The target was an Smr/MutS family protein from Mesomycoplasma, possibly a single domain of it, and the binder was an antibody Fv. Structures and binding effects alike were a prediction model's plausible estimates, and none was measured.

The target sequence: MNNNWDRKYTIDLHGQNSDDAIIKLSNALFSFSNNENLDELEIIVGKGTGVLKIFIRDFLEKEGHFFIETEERDSFIVLKNNLKW

The starting design, numbered sequentially along each chain: VH: DVQLQESGPSLVKPSQTLSLTCSVTGDSNSRNDWSWIRKFPGNRLEYMGYVDYEGYTYYNPSLKSRISITRDTSKNQYYLDLNSVTTEDTATYYCANNSGYYWGQGTLVTVSA VL: DIVLTQSPATLSVTPGNSVSLSCRASQSVSKNLHWYQQKSHESPRLLIKYATQRASGIPSRFRGRGRGTRFRLSINSVETEDFGMYFCQQSYKSPRTFGGGTKLEIK

A model of the two together, with the target as the first chain:
């Protein structure tokens, strides 16, 4: 996650099984939290069966992340320090 | 330091293809998505589409099959082709990164017989 | 397409006073609503992303709020460099769309 001059990092989990997706997501979330040059992490889950999307949403909620969803490309946007909304 | 620069013709005849290039300097490891936006006379902005860092494209349906956005990552260049233009396509064309932090300076393209 | 309606179309203000600009979406865009400033002969400048988050380098006098279909941009103590056009833009659903803009001008 270095040299992201627009302060955004993107990972694509579409087509992955839940076990592999969680490993990739956990690594991305850890790196995101520790990189003060990043403001947002987009997690693309794709259209698929919808099972991965539900799984990732549940994981983000249980971990206490601030995130929003997009319909545009079936993704989650994890944000830092957005306590007001 | 990142800079975006649009290049291409300033005058295009109706029914021709408008072709523009966005050149990006100052970033060799970008995982960015690259957008084309245009501003019509009268200050109306239209998001034309973007190409993501994996090569997938997202186009405004109002442009239907007239639009093509492509990339050459080895040259760090991104291209807009707009087919079958009319005078209604006269606008200032911008390239930008998808997050909106960086924009080119814009290039005015006039479609006129 | 999601239509973004900005109001007012023109807003006249004396420097030092505060203003609030509205953006209404035809359907929910969650927090996927962004604000840009564009001065004459310049490219758009990102002010606020995701309804409330100031972009890097944006002065604290700019504040965004809202969720769903109703959003506002506040500018406290307007400065002379703030005059120009303001656009909202949604990224929730394809195609991304812009509002029609609000012109902020000196009273």
């Amino acid at each position: 996650m270095n040299n992201n001059w627009d302060r955004k990092y993107t990972i694509d989990l579409h087509g992955q099984n839940s076990d592999d997706a969680i490993i990739k997501l956990s690594n991305a979330l850890f790196s995101f939290s520790n990189n003060e040059n990043l403001d947002e992490l987009e997690i693309i889950v794709g259209k698929g069966t919808g099972v991965l999307k539900i799984f990732i949403r549940d994981f983000l909620e249980k971990e206490g992340h601030f995130f929003i969803e997009t319909e545009e490309r079936d993704s989650f946007i994890v944000l830092k320090n957005n306590l007001k909304w | 330091d990142v800079q975006l620069q649009e290049s291409g013709p300033s005058l295009v005849k109706p029914s021709q293809t408008l072709s523009l290039t966005c050149s990006v300097t100052g970033d060799s490891n970008s995982r960015n998505d690259w957008s084309w936006i245009r501003k019509f006379p009268g200050n109306r902005l239209e998001y034309m589409g973007y190409v993501d860092y994996e090569g997938y494209t997202y186009y405004n349906p109002s442009l239907k099959s007239r639009i093509s956005i492509t990339r050459d990552t080895s040259k760090n260049q991104y291209y807009l082709d707009l087919n079958s233009v009319t005078t209604e396509d006269t606008a200032t064309y911008y390239c930008a990164n998808n997050s909106g932090y960086y924009w080119g300076q814009g290039t005015l393209v006039t479609v006129s017989a | 397409d999601i239509v973004l309606t900005q109001s007012p179309a023109t807003l006249s203000v004396t420097p030092g006073n505060s203003v609030s600009l509205s953006c209404r979406a035809s359907q929910s865009v969650s927090k996927n609503l962004h604000w840009y400033q564009q001065k004459s002969h310049e490219s758009p400048r990102l002010l606020i992303k995701y309804a409330t988050q100031r972009a890097s380098g944006i002065p604290s006098r700019f504040r965004g709020r809202g969720r769903g279909t109703r959003f506002r941009l506040s500018i406290n103590s307007v400065e002379t460099e703030d005059f120009g056009m303001y656009f909202c833009q949604q990224s929730y659903k394809s195609p991304r769309t812009f509002g029609g803009g609000t012109k902020l001008e000196i009273k």

The heavy chain gathered around the target's N-terminal loop, with V2, D27, N32, W34, N97 and Y102 all against target W5. Heavy-chain D33 paired with target R73 in another loop. Light-chain Y50 lay on the target's strands at E40, I68, I77 and L79, while light-chain K49, K93 and R96 formed salt bridges to target D39, E40, E71 and E72.

## Step 1

What was modeled here was heavy-chain Y101→D + light-chain K31→I, and it appeared to impair binding severely. The tyrosine had packed on target D6 and the lysine on target I68, but the variant had no reliable pose. An aspartate beside D6 may have been repelled, though neither substitution was tested alone.

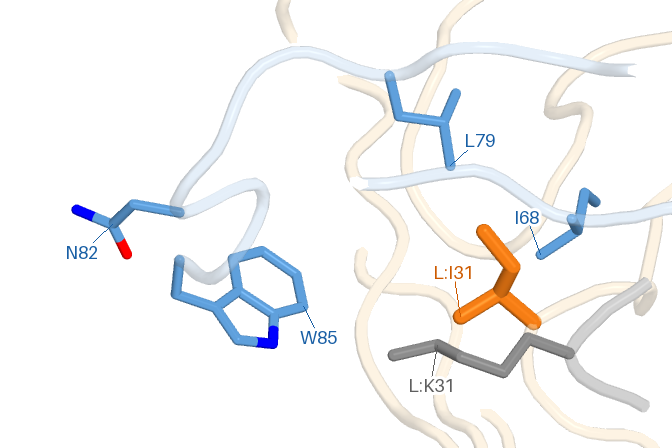
Light-chain K31→I near target I68 and L79, with the old side chain gray, the new one orange and target residues blue. These views use one predicted model apiece and draw its polar contacts as dashes; some don't hold up in repeat predictions, and the text doesn't count them.

## Step 2

Set against the parent sequence, heavy-chain R31→F + heavy-chain D52→E + light-chain Y92→R was predicted to underperform. F31 gave up the arginine's hold on target Y9 and T10 and rested on target M1. E52 bridged to target R73 but approached the like charge of D12, while R92 bridged to target E71 and lost the packing on T70. The new salt bridges apparently did not cover the losses.

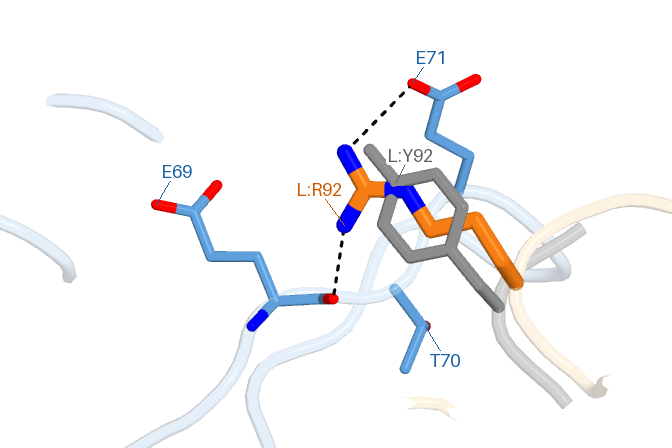
Light-chain Y92→R beside target E69, T70 and E71.

## Step 3

With heavy-chain Y50→E + light-chain Y50→F + light-chain S94→Q, predicted affinity sank far below the parent's. The tyrosines had hydrogen-bonded to target E72 and E40 respectively, and the serine had only grazed E72. No trustworthy pose emerged. Putting an acid beside E72 and removing the hydroxyl that served E40 were both plausible causes.

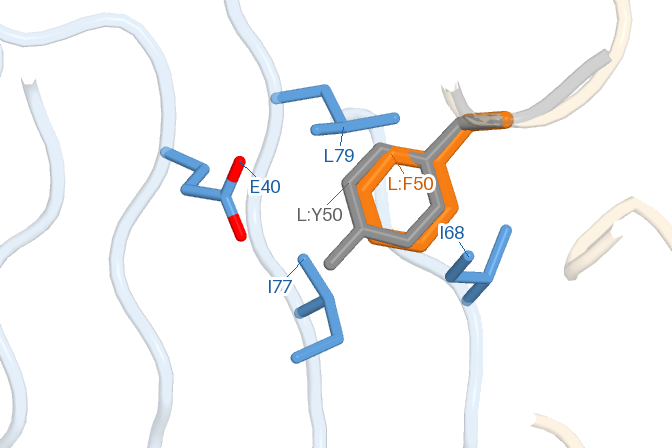
Light-chain Y50→F laid onto the earlier design's pose, with target E40, I68, I77 and L79.

## Step 4

Light-chain Q53→M was modeled next, and it appeared to enhance binding. The glutamine in CDR-L2 had merely brushed target D39 and L79, whereas methionine packed on L79. A flexible, nonpolar side chain probably suited that leucine better. This variant became the parent sequence.

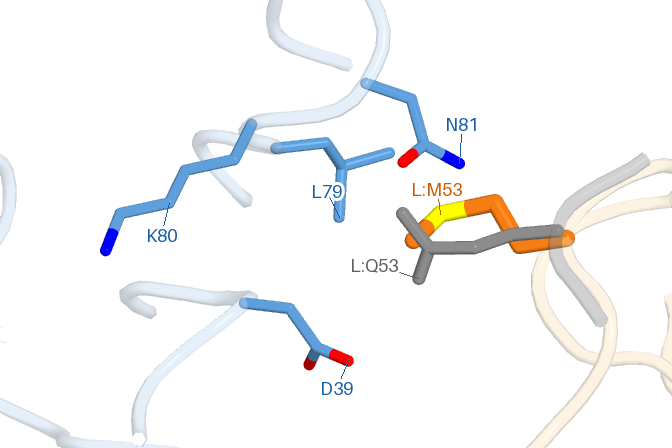
Light-chain Q53→M among target D39, L79, K80 and N81.

## Step 5

Compared with the parent sequence, heavy-chain N29→V was predicted to perform about equally. The asparagine had skimmed target N2 through W5, and valine made no lasting contact. Heavy-chain R31 also let go of target Y9 and T10, without evident cost. The parent was kept.

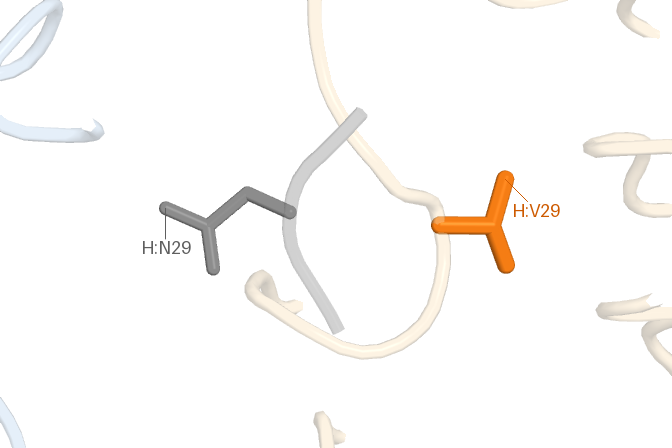
Heavy-chain N29→V, with the old binder laid onto the new pose and no target residue near enough to draw.

## Step 6

For heavy-chain S99→N + heavy-chain Y101→D, computed affinity fell below the parent's. Both original CDR-H3 residues had packed on target D6, the serine adding a hydrogen bond. Their replacements only brushed other target residues, N99 at K8 and E40, and D101 at R7. Losing the grip on D6 was a likely cause.

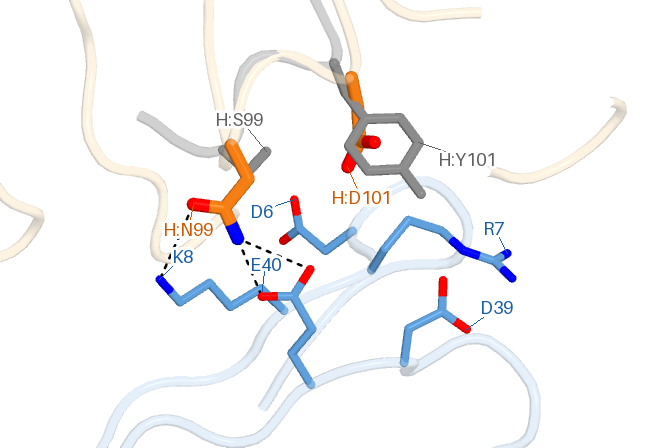
Heavy-chain S99→N + Y101→D near target D6, R7, K8 and E40.

## Step 7

Here the model was given heavy-chain N98→R + light-chain N32→A + light-chain T52→N, which appeared to strengthen binding. N98 had hardly reached target R73. Arginine packed on it and bridged to target E42 and E72, despite the positive K8 and R73 nearby. A32 lost a hydrogen bond to the backbone of target E69, and N52 just grazed target L83. The salt bridges were the likeliest explanation, though untested alone, and all three substitutions were carried forward.

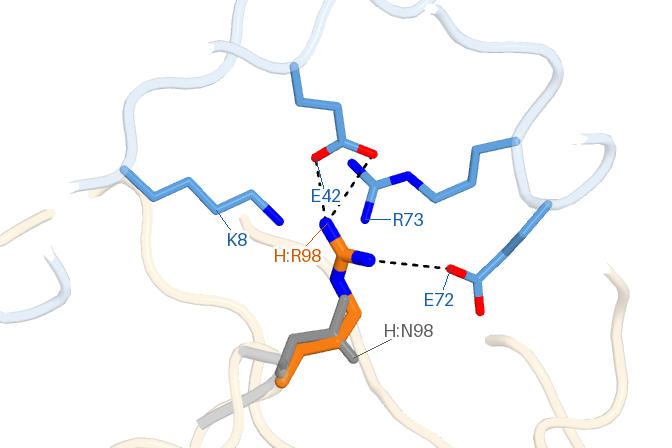
Heavy-chain N98→R among target K8, E42, E72 and R73.

## Step 8

Against the new parent sequence, heavy-chain N32→F + light-chain S91→Y was predicted to do far worse. F32 extended the asparagine's packing on target W5 to N3 and D6, while Y91, like the serine, scarcely met target T70 and E72. Heavy-chain Y53 and Y58 came off target T10 and R73, so the added bulk may have shifted the fit.

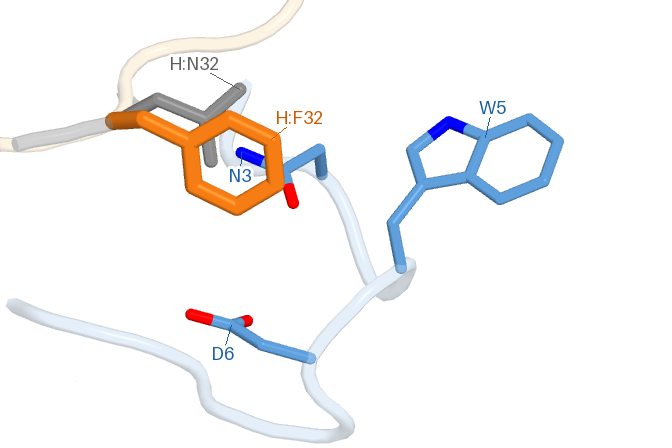
Heavy-chain N32→F against target N3, W5 and D6.

## Step 9

With heavy-chain N29→D + light-chain K31→R + light-chain A32→F, predicted affinity dropped far below the parent's. D29 kept the hydrogen bond to target N3's backbone, R31 still packed on target F66 and I68, and F32 added packing on target I68, E69, T70 and I77. Heavy-chain Y50 and Y53 lost their packing on target R73 and T10, but the contacts did not explain so large a fall.

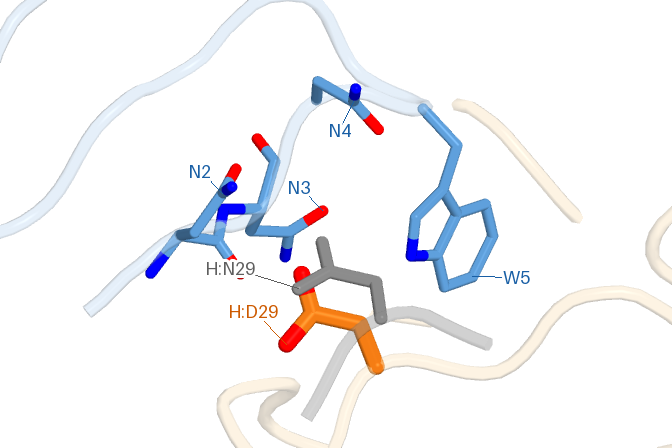
Heavy-chain N29→D beside target N2, N3, N4 and W5.

## Step 10

What was modeled in this case was heavy-chain E54→R + heavy-chain Y102→K, and it appeared to improve binding. The CDR-H2 glutamate had faced the like charge of target D12. Arginine formed a salt bridge there and packed on target I44, although it also neared R73. K102 packed on target W5 as the tyrosine had. Turning repulsion into attraction probably drove the gain, but the substitutions were tested only together, and both entered the parent sequence.

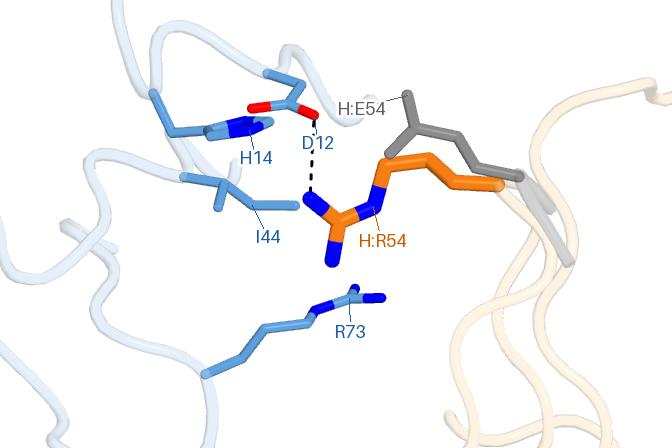
Heavy-chain E54→R with target D12, H14, I44 and R73.

## Step 11

Beside that parent, heavy-chain Y101→H + light-chain K49→R was predicted to rank about level, and was not adopted. Histidine preserved the packing on target W5 and D6, and arginine preserved the framework's salt bridges to target D39 and E40. A ring for a ring and a base for a base apparently did the same jobs.

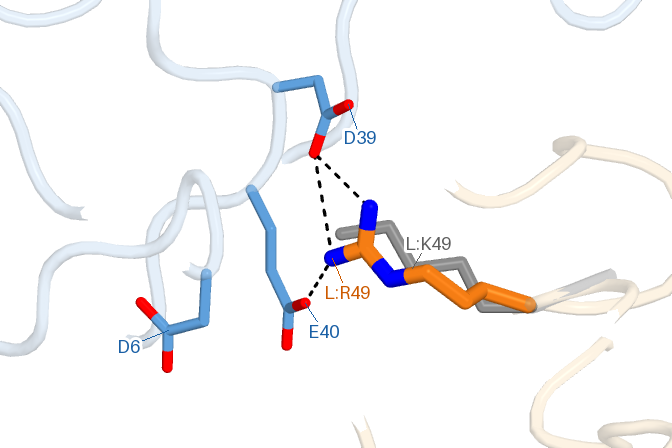
Light-chain K49→R near target D6, D39 and E40.

## Step 12

For heavy-chain R98→Y + light-chain A32→N, computed affinity sank below the parent's. Tyrosine packed on and hydrogen-bonded to target E72 and R73, but the salt bridges to E42 and E72 were gone. The restored light-chain asparagine, like alanine, made only glancing contact. Because it undid one of step 7's substitutions as well, this supported the value of R98 without proving it.

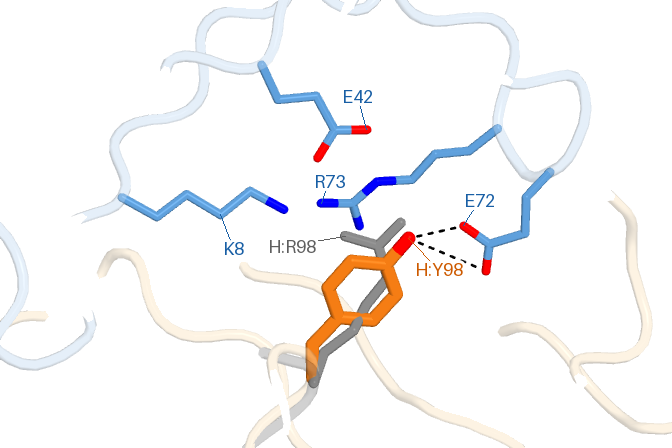
Heavy-chain R98→Y among target K8, E42, E72 and R73.

## Step 13

Modeling heavy-chain Y58→R + heavy-chain S99→N appeared to leave binding much the same, so the parent stayed. Position 58 traded packing on target R73 for a hydrogen bond to the backbone of target E72. N99 kept the serine's hydrogen bond to target D6 this time, hinting that Y101→D had been the greater problem in step 6.

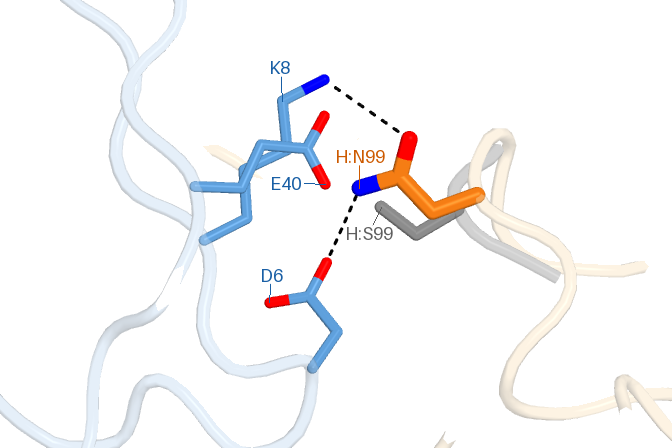
Heavy-chain S99→N near target D6, K8 and E40.

## Step 14

Set against the parent sequence, heavy-chain Y56→N was predicted to roughly match it, and was left aside. The tyrosine had only skimmed target H14, and asparagine had no consistent contact. This CDR-H2 ring seemed to contribute little.

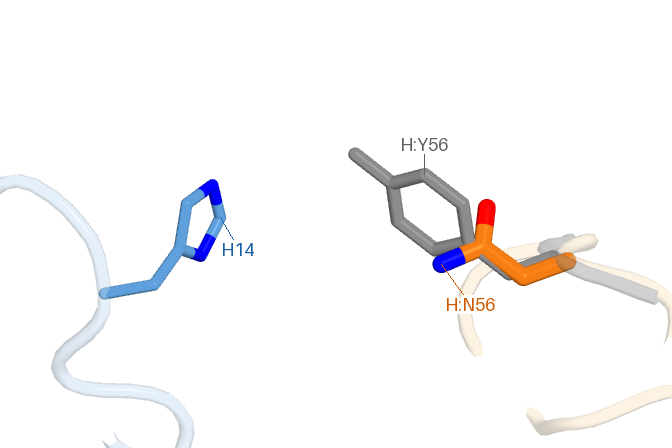
Heavy-chain Y56→N near target H14.

## Step 15

The heavy-chain D27→S variant's predicted affinity stayed about level, and the parent remained. Aspartate had packed on and hydrogen-bonded to target W5, which serine only brushed. Heavy-chain N32 regained its packing on W5, perhaps compensating.

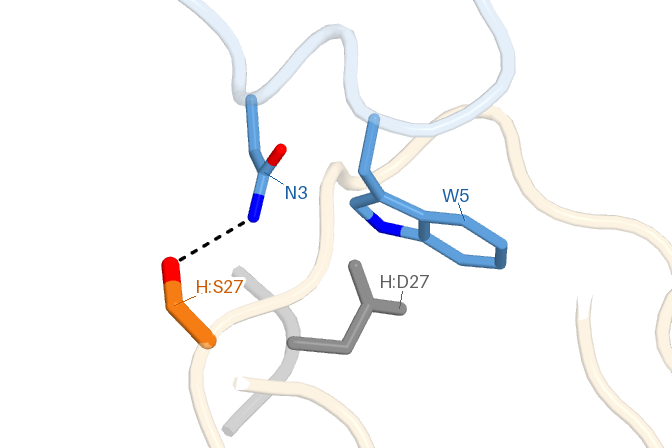
Heavy-chain D27→S beside target N3 and W5.

## Step 16

Heavy-chain N29→I was then modeled, and it appeared to leave binding essentially unaffected. Isoleucine lost the asparagine's packing and hydrogen bond at target N3, while heavy-chain N32 picked up target W5 and D6. As with valine earlier, the position seemed dispensable, and the parent was retained.

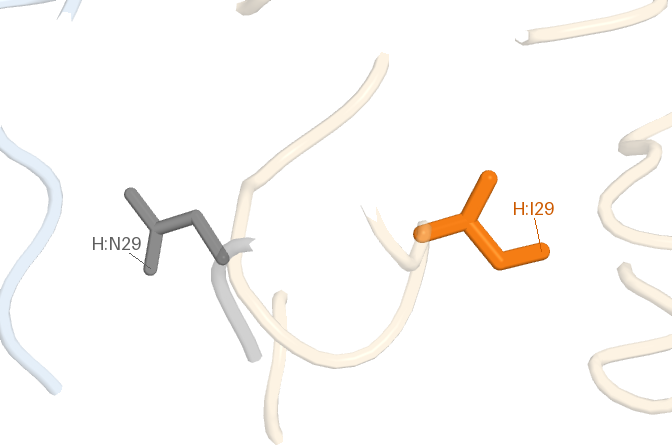
Heavy-chain N29→I, with the old binder laid onto the new pose and no target residue within drawing range.

## Step 17

Compared with the parent sequence, heavy-chain S28→V + light-chain Y50→N was predicted to underperform. Valine lost the serine's hydrogen bond to target N3. N50 still hydrogen-bonded to target E40 and touched L79, but no longer covered I68 and I77. The missing ring probably mattered, although heavy-chain N97 and S99 also lost their hydrogen bonds to target D6.

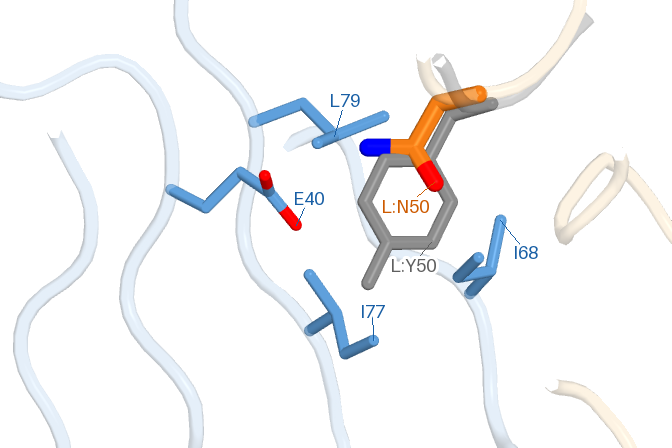
Light-chain Y50→N with target E40, I68, I77 and L79.

## What the target wanted

The best design was the one from step 10, predicted to bind far better than the start. It carried heavy-chain E54→R + N98→R + Y102→K and light-chain N32→A + T52→N + Q53→M.

Its sequence: VH: DVQLQESGPSLVKPSQTLSLTCSVTGDSNSRNDWSWIRKFPGNRLEYMGYVDYRGYTYYNPSLKSRISITRDTSKNQYYLDLNSVTTEDTATYYCANRSGYKWGQGTLVTVSA VL: DIVLTQSPATLSVTPGNSVSLSCRASQSVSKALHWYQQKSHESPRLLIKYANMRASGIPSRFRGRGRGTRFRLSINSVETEDFGMYFCQQSYKSPRTFGGGTKLEIK

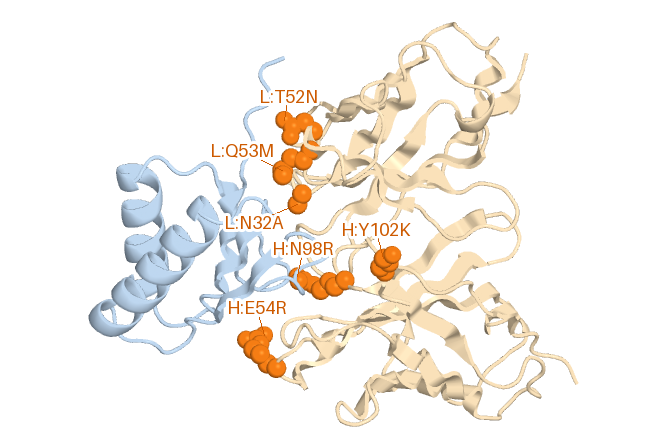
The final complex, with the target pale blue, the binder pale orange and the side chains changed from the start as orange spheres.

The predictions favored positive side chains facing the target's acids: arginine at heavy-chain 54 for D12 and at heavy-chain 98 for E42 and E72, and lysine or arginine at light-chain 49 for D39 and E40. On the target's nonpolar patch of I68, I77 and L79, they favored tyrosine at light-chain 50, which also hydrogen-bonded to E40, and methionine at light-chain 53. Around target W5 and D6, they favored a ring at heavy-chain 101 and a small hydrogen-bonding residue at heavy-chain 99. Heavy-chain 27, 29 and 56 tolerated change.

On the evidence of combined substitutions, the predictions disfavored acids at heavy-chain 50 and 101, beside the target's own acids, and bulky rings at position 32 of either chain or at light-chain 91, even where a ring added contacts.